Our target was the CDGSH-type Zn-finger-domain containing protein from Christiangramia.

Target sequence: MSKAKLTVLSNGSLKVQGDFEIVDKEGNVYDLGGREQVSLCRCGLSKNKPFCDGAHRNHFEHTAEAFDLPPKK

Starting binder: GPPVTFENAKRIAKEGLDLLDRVKKSGKMSKKFKEKYEEMEDDFDIAKDTAEMYEEKVKKGKGKNPKETIRKNMEYALKYIKELKKRFGLSN

Modelled complex:
């Protein structure tokens, strides 16, 4: 199985590709309709959460550049 | 521009994805354009997926047509298509 890849797009979505599931708080699986990738909301404005619907445009600013987290204690 | 419908939203997004694929296969995409390419690709994918998801919700009576969302996605998709054609010398 290929590892899921999450790409953080500047001013935009969190794109998810690969072998993954999306579950709600109770563990129920979202049916992805056969999609091999989805784009998730980062801006909080989508009317189709958790999925991005384009609402981020002109409302969400973020430059996505990777950085290291401190070591877990 | 084109009437705001689920069908036109899907068609326009598909056109954008096809243009991006042509740009990628042409070998003319610079490293500096790569982030913009990924942004455009995601926006075209979102426009298509959003139209498909809402069309199904409306069909099942589980929501109403979010015309402003669809309109905005179509506007940005058309803007990106125009930008791609201009930047890479593509004809209509």

Every structure and effect I describe came from computational prediction, and none was confirmed by experiment.

Our calculations indicated that the first binder mutant, p.Glu52Gln/p.Thr69Asn, disfavored complex formation. On helix 2, Glu52 had formed a salt bridge with the target's Arg35, and neutral glutamine kept only a hydrogen bond. On helix 3, position 69 went from resting against target Asp53 to hydrogen bonding with its backbone. Either edit could have been responsible, and the starting design remained the parent, the best so far.

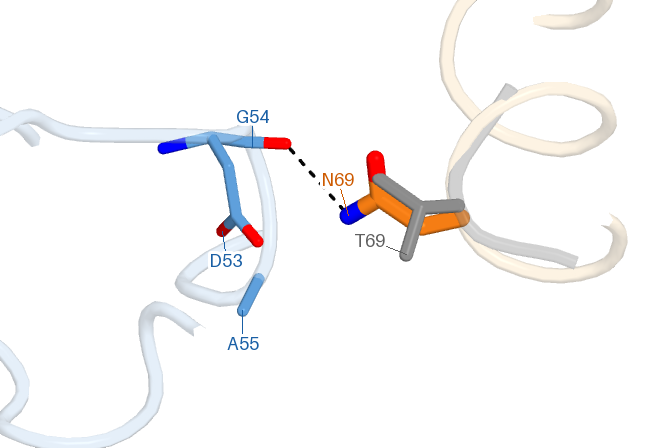
Here is p.Thr69Asn beside target Asp53, Gly54 and Ala55, with the old side chain gray, the new one orange and the target's residues blue. The close-ups each come from a single predicted structure, whose polar contacts are dashed; the description keeps to bonds found in a majority of the models.

In the models, p.Glu35Asp/p.Glu52Phe appeared to compromise binding. Phenylalanine, with no charge to offer, only grazed target Arg35. The shorter Asp35 gave up a faint touch on target Ser10, and the binder's Glu41 lost its salt bridge to target Lys15.

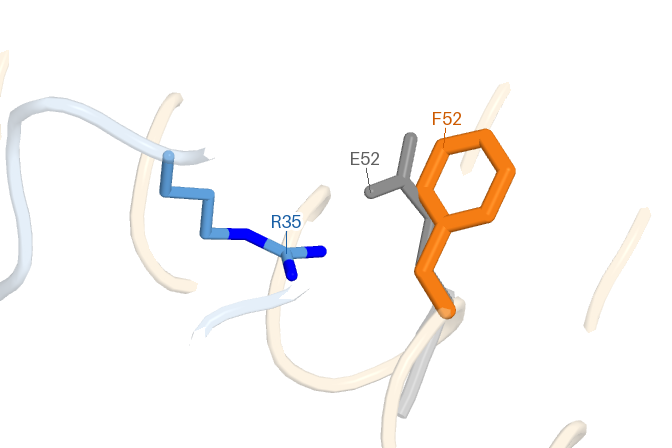
This is p.Glu52Phe with target Arg35.

With p.Asn73Met/p.Tyr76Gln, the binder was expected to bind worse. Asn73 had hydrogen bonded to the target's Asp53 backbone and Arg57, which methionine's side chain could not do. Gln76 still lay against target Arg57 but lacked the tyrosine's bond to target Asn58. I would infer that helix 3 needed its polar attachments to this loop.

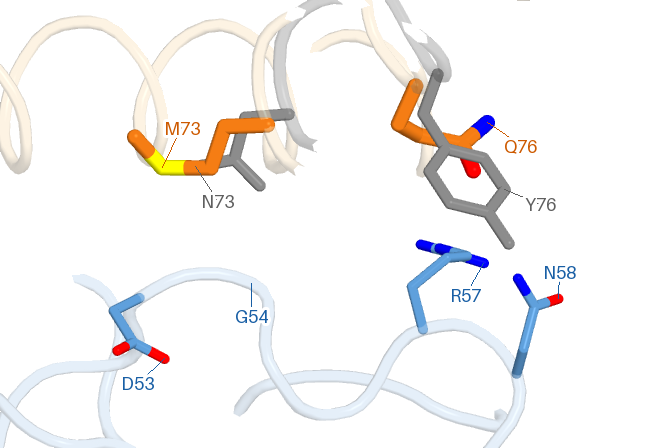
Here are p.Asn73Met and p.Tyr76Gln near target Asp53, Arg57 and Asn58.

Next came p.Ile46Leu/p.Thr50Tyr, and relative to the parent, predicted binding deteriorated sharply. Ile46 had nestled against the target's Ser39, Cys52 and Asp53, with Thr50 also on that aspartate. The mutant could not be placed reliably, so we had no new contacts to read. A bulky ring or a differently branched chain may have spoiled a close fit.

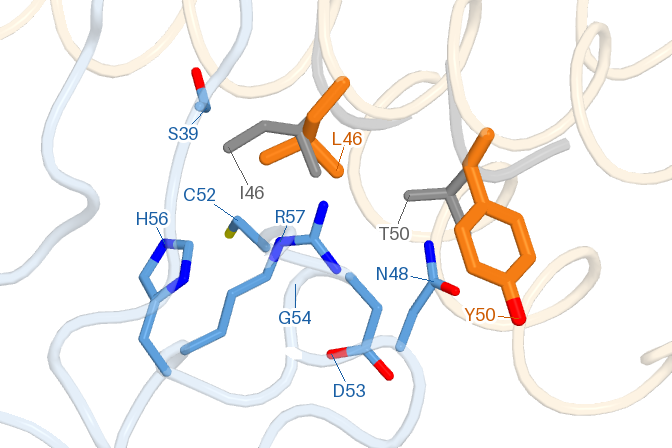
These are p.Ile46Leu and p.Thr50Tyr with target Ser39, Cys52, Asp53 and nearby residues.

In the p.Ile46Tyr/p.Tyr76Gln mutant, the modelled interaction was weakened. Tyr46 left target Ser39, spread over target Cys52, Asp53, Gly54 and His56, and hydrogen bonded to target Arg57. Gln76 again missed target Asn58. Notice that the big ring's broader reach did not make the pair an improvement.

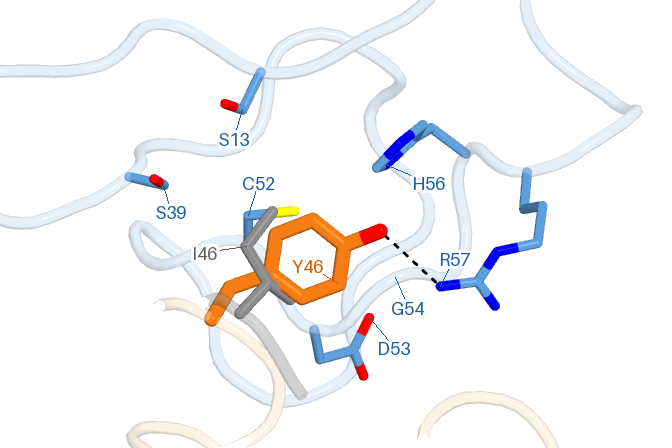
This is p.Ile46Tyr among target Ser39, Cys52, Asp53, Gly54, His56 and Arg57.

We calculated that p.Glu52Pro/p.Tyr54Trp disfavored the complex. Proline abandoned target Arg35, and it also tends to disrupt helices. Tyr54 had leaned on target Asn48 and hydrogen bonded to the backbone of target Lys47; tryptophan touched both without that bond.

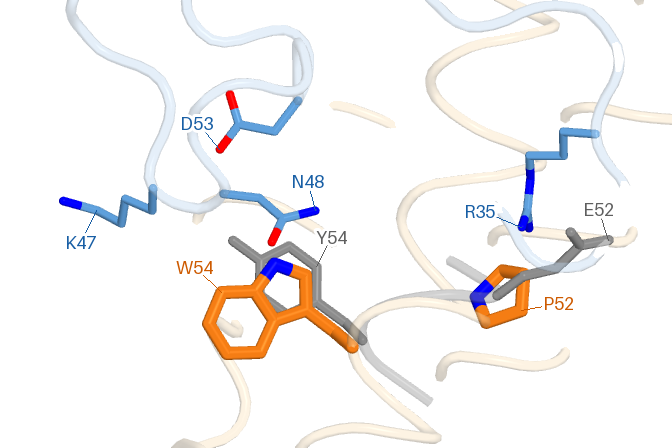
Here are p.Glu52Pro and p.Tyr54Trp with target Arg35, Lys47 and Asn48.

By prediction, p.Glu38Arg/p.Met53Ala appeared neutral, so we kept the parent. Position 38 brushed target Leu9 either way. Alanine lost the methionine's contact with target Phe51, suggesting that this hydrophobic patch was dispensable. Meanwhile, the binder's Asp42 and Asp45 replaced Glu41 as salt-bridge partners of target Lys15.

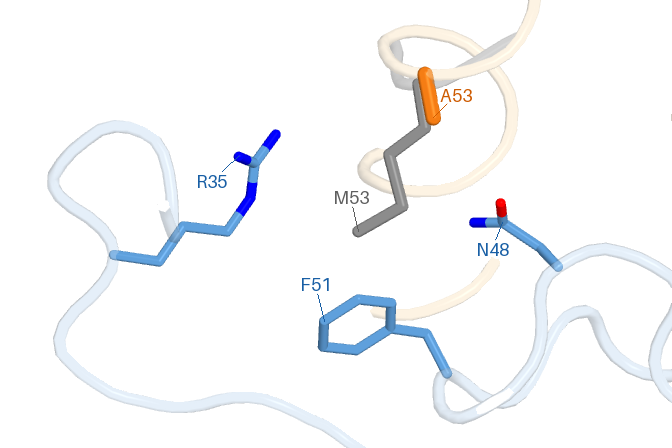
This is p.Met53Ala near target Arg35, Asn48 and Phe51.

Given p.Thr50Ala/p.Tyr54Met, the binder was predicted to hold the target less well. Alanine still touched target Asp53, as threonine had. Methionine moved onto that same aspartate, giving up the tyrosine's contacts with target Lys47 and Asn48.

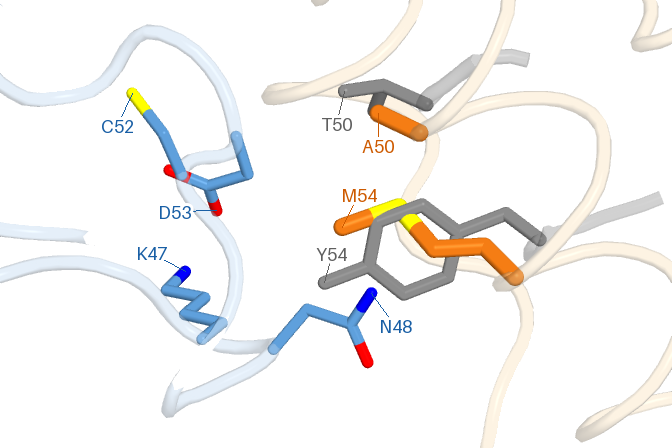
Here are p.Thr50Ala and p.Tyr54Met beside target Lys47, Asn48 and Asp53.

For p.Asp49Asn/p.Thr50Ala, computed binding stayed about level with the parent. Asn49 still lay along target Arg35, with a hydrogen bond replacing the salt bridge, and Ala50 kept touching target Asp53. Elsewhere, the binder's Glu38 paired with target Lys15 and its Tyr54 shifted to target Asp53, perhaps compensating. Since alanine was tolerated here, Met54 became the likelier cause of the previous decline.

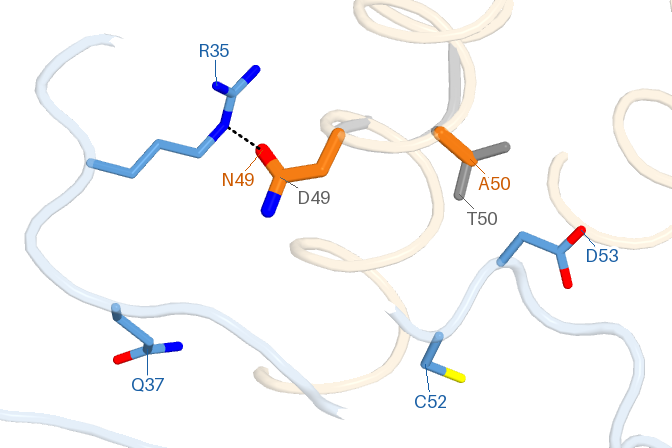
These are p.Asp49Asn and p.Thr50Ala with target Arg35, Gln37 and Asp53.

In p.Asp42Ser/p.Glu52Pro, the predicted interaction was weaker. Asp42 had sat against the target's Leu9 while hydrogen bonding to its strand residues Ser13 and Ser39. Serine, probably too short, barely reached this surface. Proline again cost the salt bridge to target Arg35, so we could not apportion the loss.

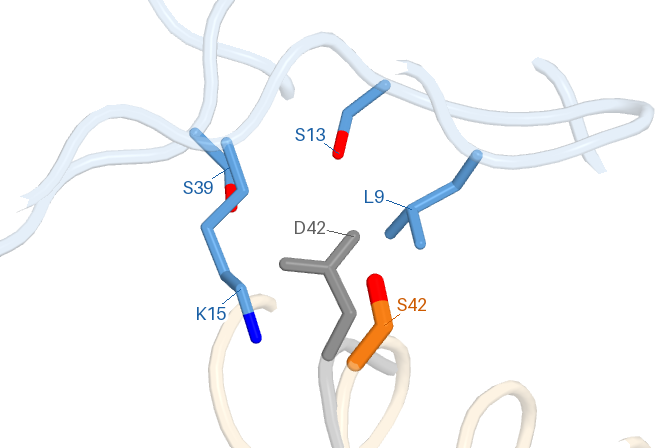
This is p.Asp42Ser facing target Leu9, Ser13, Lys15 and Ser39.

Our calculations found p.Asp45Ser/p.Lys57Ser roughly neutral, and the parent stood. The serines dropped the hydrogen bonds from Asp45 to target Gln37 and from Lys57 to target Asn48. However, the binder's Glu41 picked up target Gln37, and its Glu38 paired with target Lys15. The lost bonds seemed replaceable or minor.

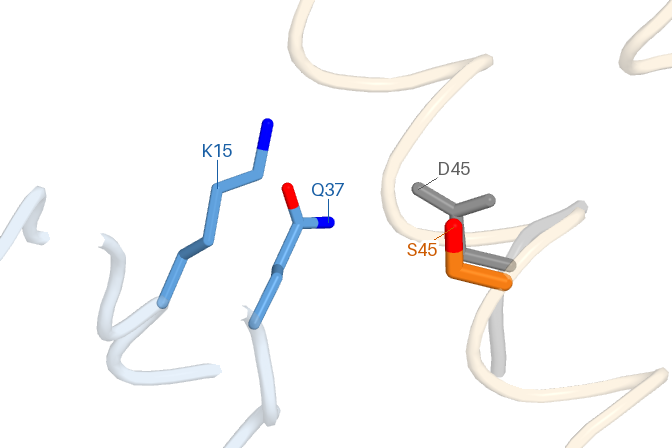
Here is p.Asp45Ser with target Lys15 and Gln37.

In the models, p.Lys72Asn/p.Tyr80Asp appeared to boost binding, and it became the parent. Neither original helix 3 residue had touched the target steadily, nor did Asn72, but Asp80 formed a salt bridge with target Arg57. That arginine released the binder's Asn73, while the binder's Asp43 gained a hydrogen bond to target His56 and its Glu41 lost target Lys15. The new charge pair was the plausible explanation, though it was never tested alone.

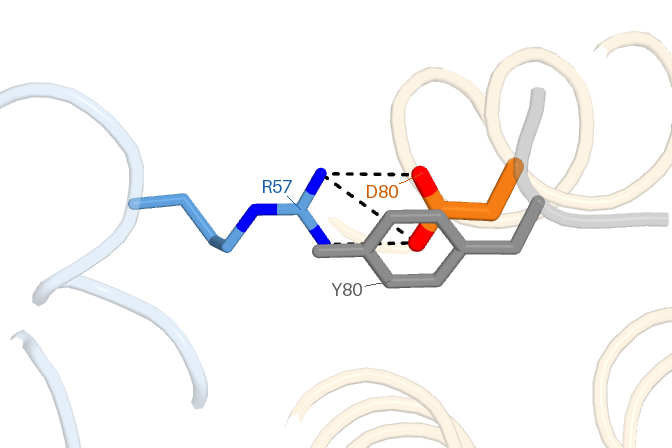
This is p.Tyr80Asp with target Arg57.

Once p.Asp43Val/p.Tyr76Phe was made on that parent, the binder was expected to bind worse. Valine merely touched target Arg57, losing the aspartate's salt bridge to it and hydrogen bond to target His56. Phenylalanine, lacking a hydroxyl, let go of target Asn58. The binder's Asp80 also lost the arginine, although its Asp42 picked it up. Nonpolar contact apparently could not replace this polar network.

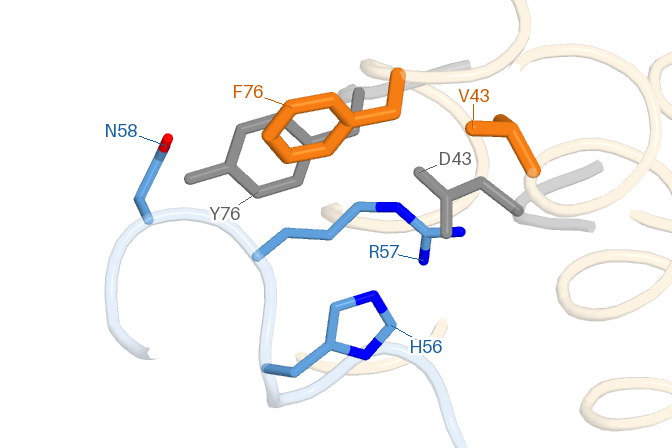
Here are p.Asp43Val and p.Tyr76Phe near target His56, Arg57 and Asn58.

Then came p.Tyr37Phe/p.Tyr54His; predicted binding improved over the parent, and we carried both edits forward. Position 37 made no steady target contact before or after. Histidine lost the tyrosine's bond to the backbone of target Lys47 and only skimmed target Asn48. The contacts did not explain this gain, but they cautioned against calling that bond essential.

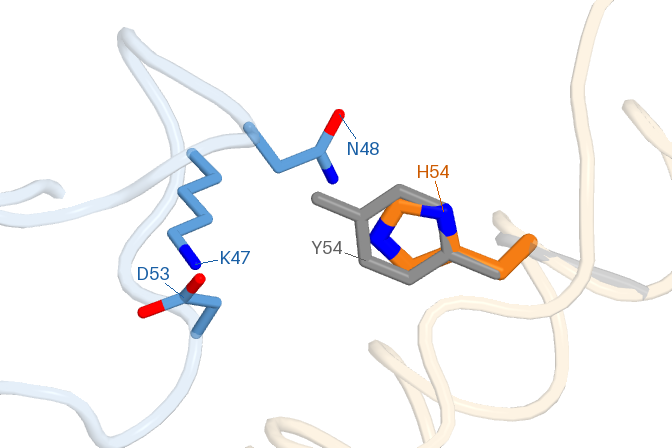
This is p.Tyr54His beside target Lys47, Asn48 and Asp53.

In the p.Glu15Arg/p.Glu39Asn mutant, the modelled interaction was strengthened, giving us a new parent. Position 15, on helix 1, stayed clear of the target. Glu39 had only brushed target Ser10, whereas the shorter asparagine, whose amide can donate a hydrogen bond, engaged its backbone. That bond may have helped, as might the binder's reduced negative charge.

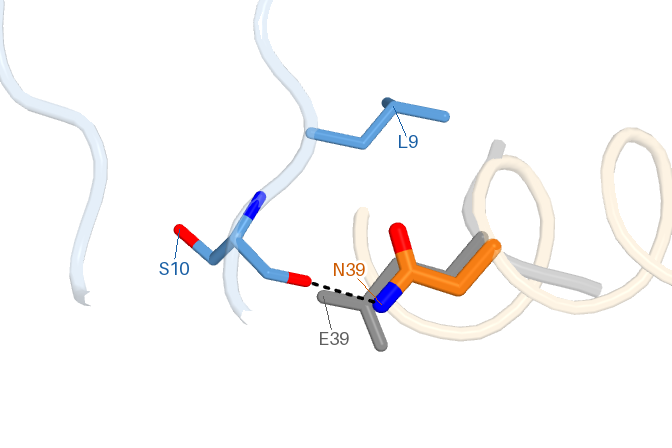
Here is p.Glu39Asn with target Leu9 and Ser10.

Our calculations indicated that p.Asp42Asn/p.Asp43Asn strongly disfavored complex formation. The amides preserved the shapes, along with the hydrogen bonds to target Ser13, Ser39 and His56. But position 43 lost its salt bridge to target Arg57, and the binder's Asn39 slipped off target Ser10. With so much else intact, I would infer that negative charge mattered at one or both positions.

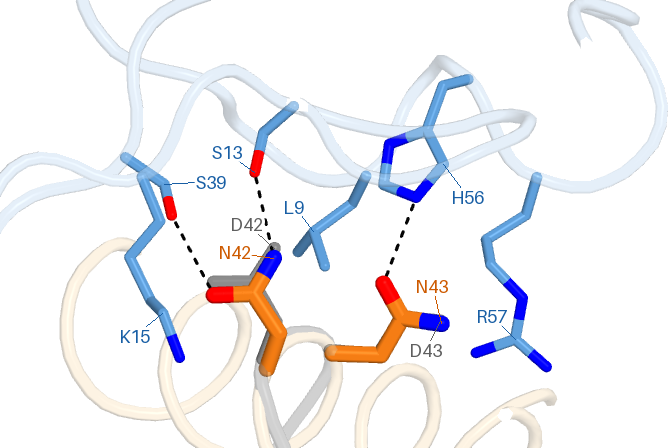
These are p.Asp42Asn and p.Asp43Asn with target Ser13, Lys15, Ser39, His56 and Arg57.

By prediction, p.Asn39Ile/p.Asp42Phe appeared to compromise binding severely. Isoleucine lost the backbone bond to target Ser10. Phenylalanine covered target Leu9, Lys15 and Ser39 but could not hydrogen bond to the serines, and farther along the helix, Asp45 lost target Gln37. This patch seemed to need polar partners despite its leucine.

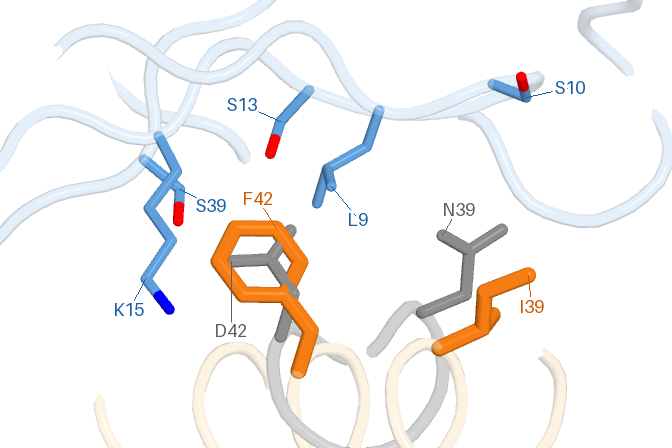
Here are p.Asn39Ile and p.Asp42Phe facing target Leu9, Ser10, Ser13, Lys15 and Ser39.

With p.Glu52Gln/p.Lys57Asn, the binder was expected to bind worse than the parent. Glutamine again reduced the salt bridge with target Arg35 to a hydrogen bond, and Asn57 lost the lysine's bond to target Asn48. Because losing that bond had been tolerated earlier, suspicion fell mainly on position 52.

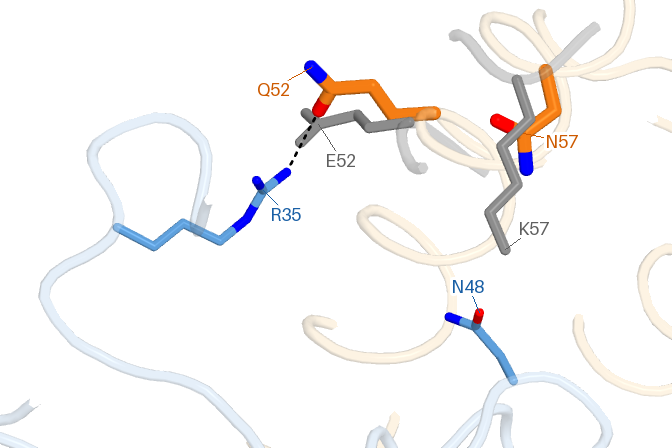
These are p.Glu52Gln and p.Lys57Asn with target Arg35 and Asn48.

The best design therefore carried p.Glu15Arg/p.Tyr37Phe/p.Glu39Asn/p.Tyr54His/p.Lys72Asn/p.Tyr80Asp. It was predicted to bind far better than the start, with a confidently modelled interface.

Final binder: GPPVTFENAKRIAKRGLDLLDRVKKSGKMSKKFKEKFENMEDDFDIAKDTAEMHEEKVKKGKGKNPKETIRNNMEYALKDIKELKKRFGLSN

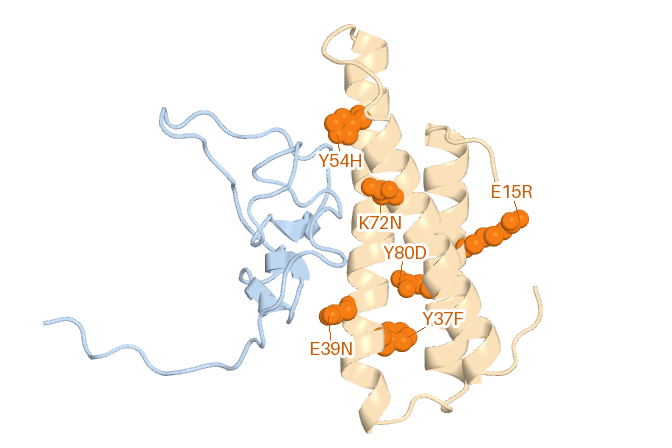
This is the whole final complex, with the target pale blue, the binder pale orange and the side chains that differ from the start as orange spheres.

So what did this target want? Remembering that edits always came in pairs, the predictions favored acids facing its arginines: binder Asp43 and Asp80 at target Arg57, and binder Glu52 at target Arg35. They favored binder Asp42 against the target's strand serines, and hydrogen-bonding side chains at binder Asn39, Asn73 and Tyr76 for the target's Ser10, Asp53 backbone and Asn58, respectively. Between these, they favored keeping the binder's Ile46 and a small residue at 50, close against the target's Cys52 and Asp53.

Binder positions 38, 45, 49, 53 and 57 looked more forgiving, and histidine at 54 was favored for no clear reason. The predictions argued against neutralizing Asp42 and Asp43 together, replacing Glu52, trading hydrogen-bonding groups around target Ser10 and Arg57 for nonpolar ones, and crowding positions 46 and 50 with aromatic rings.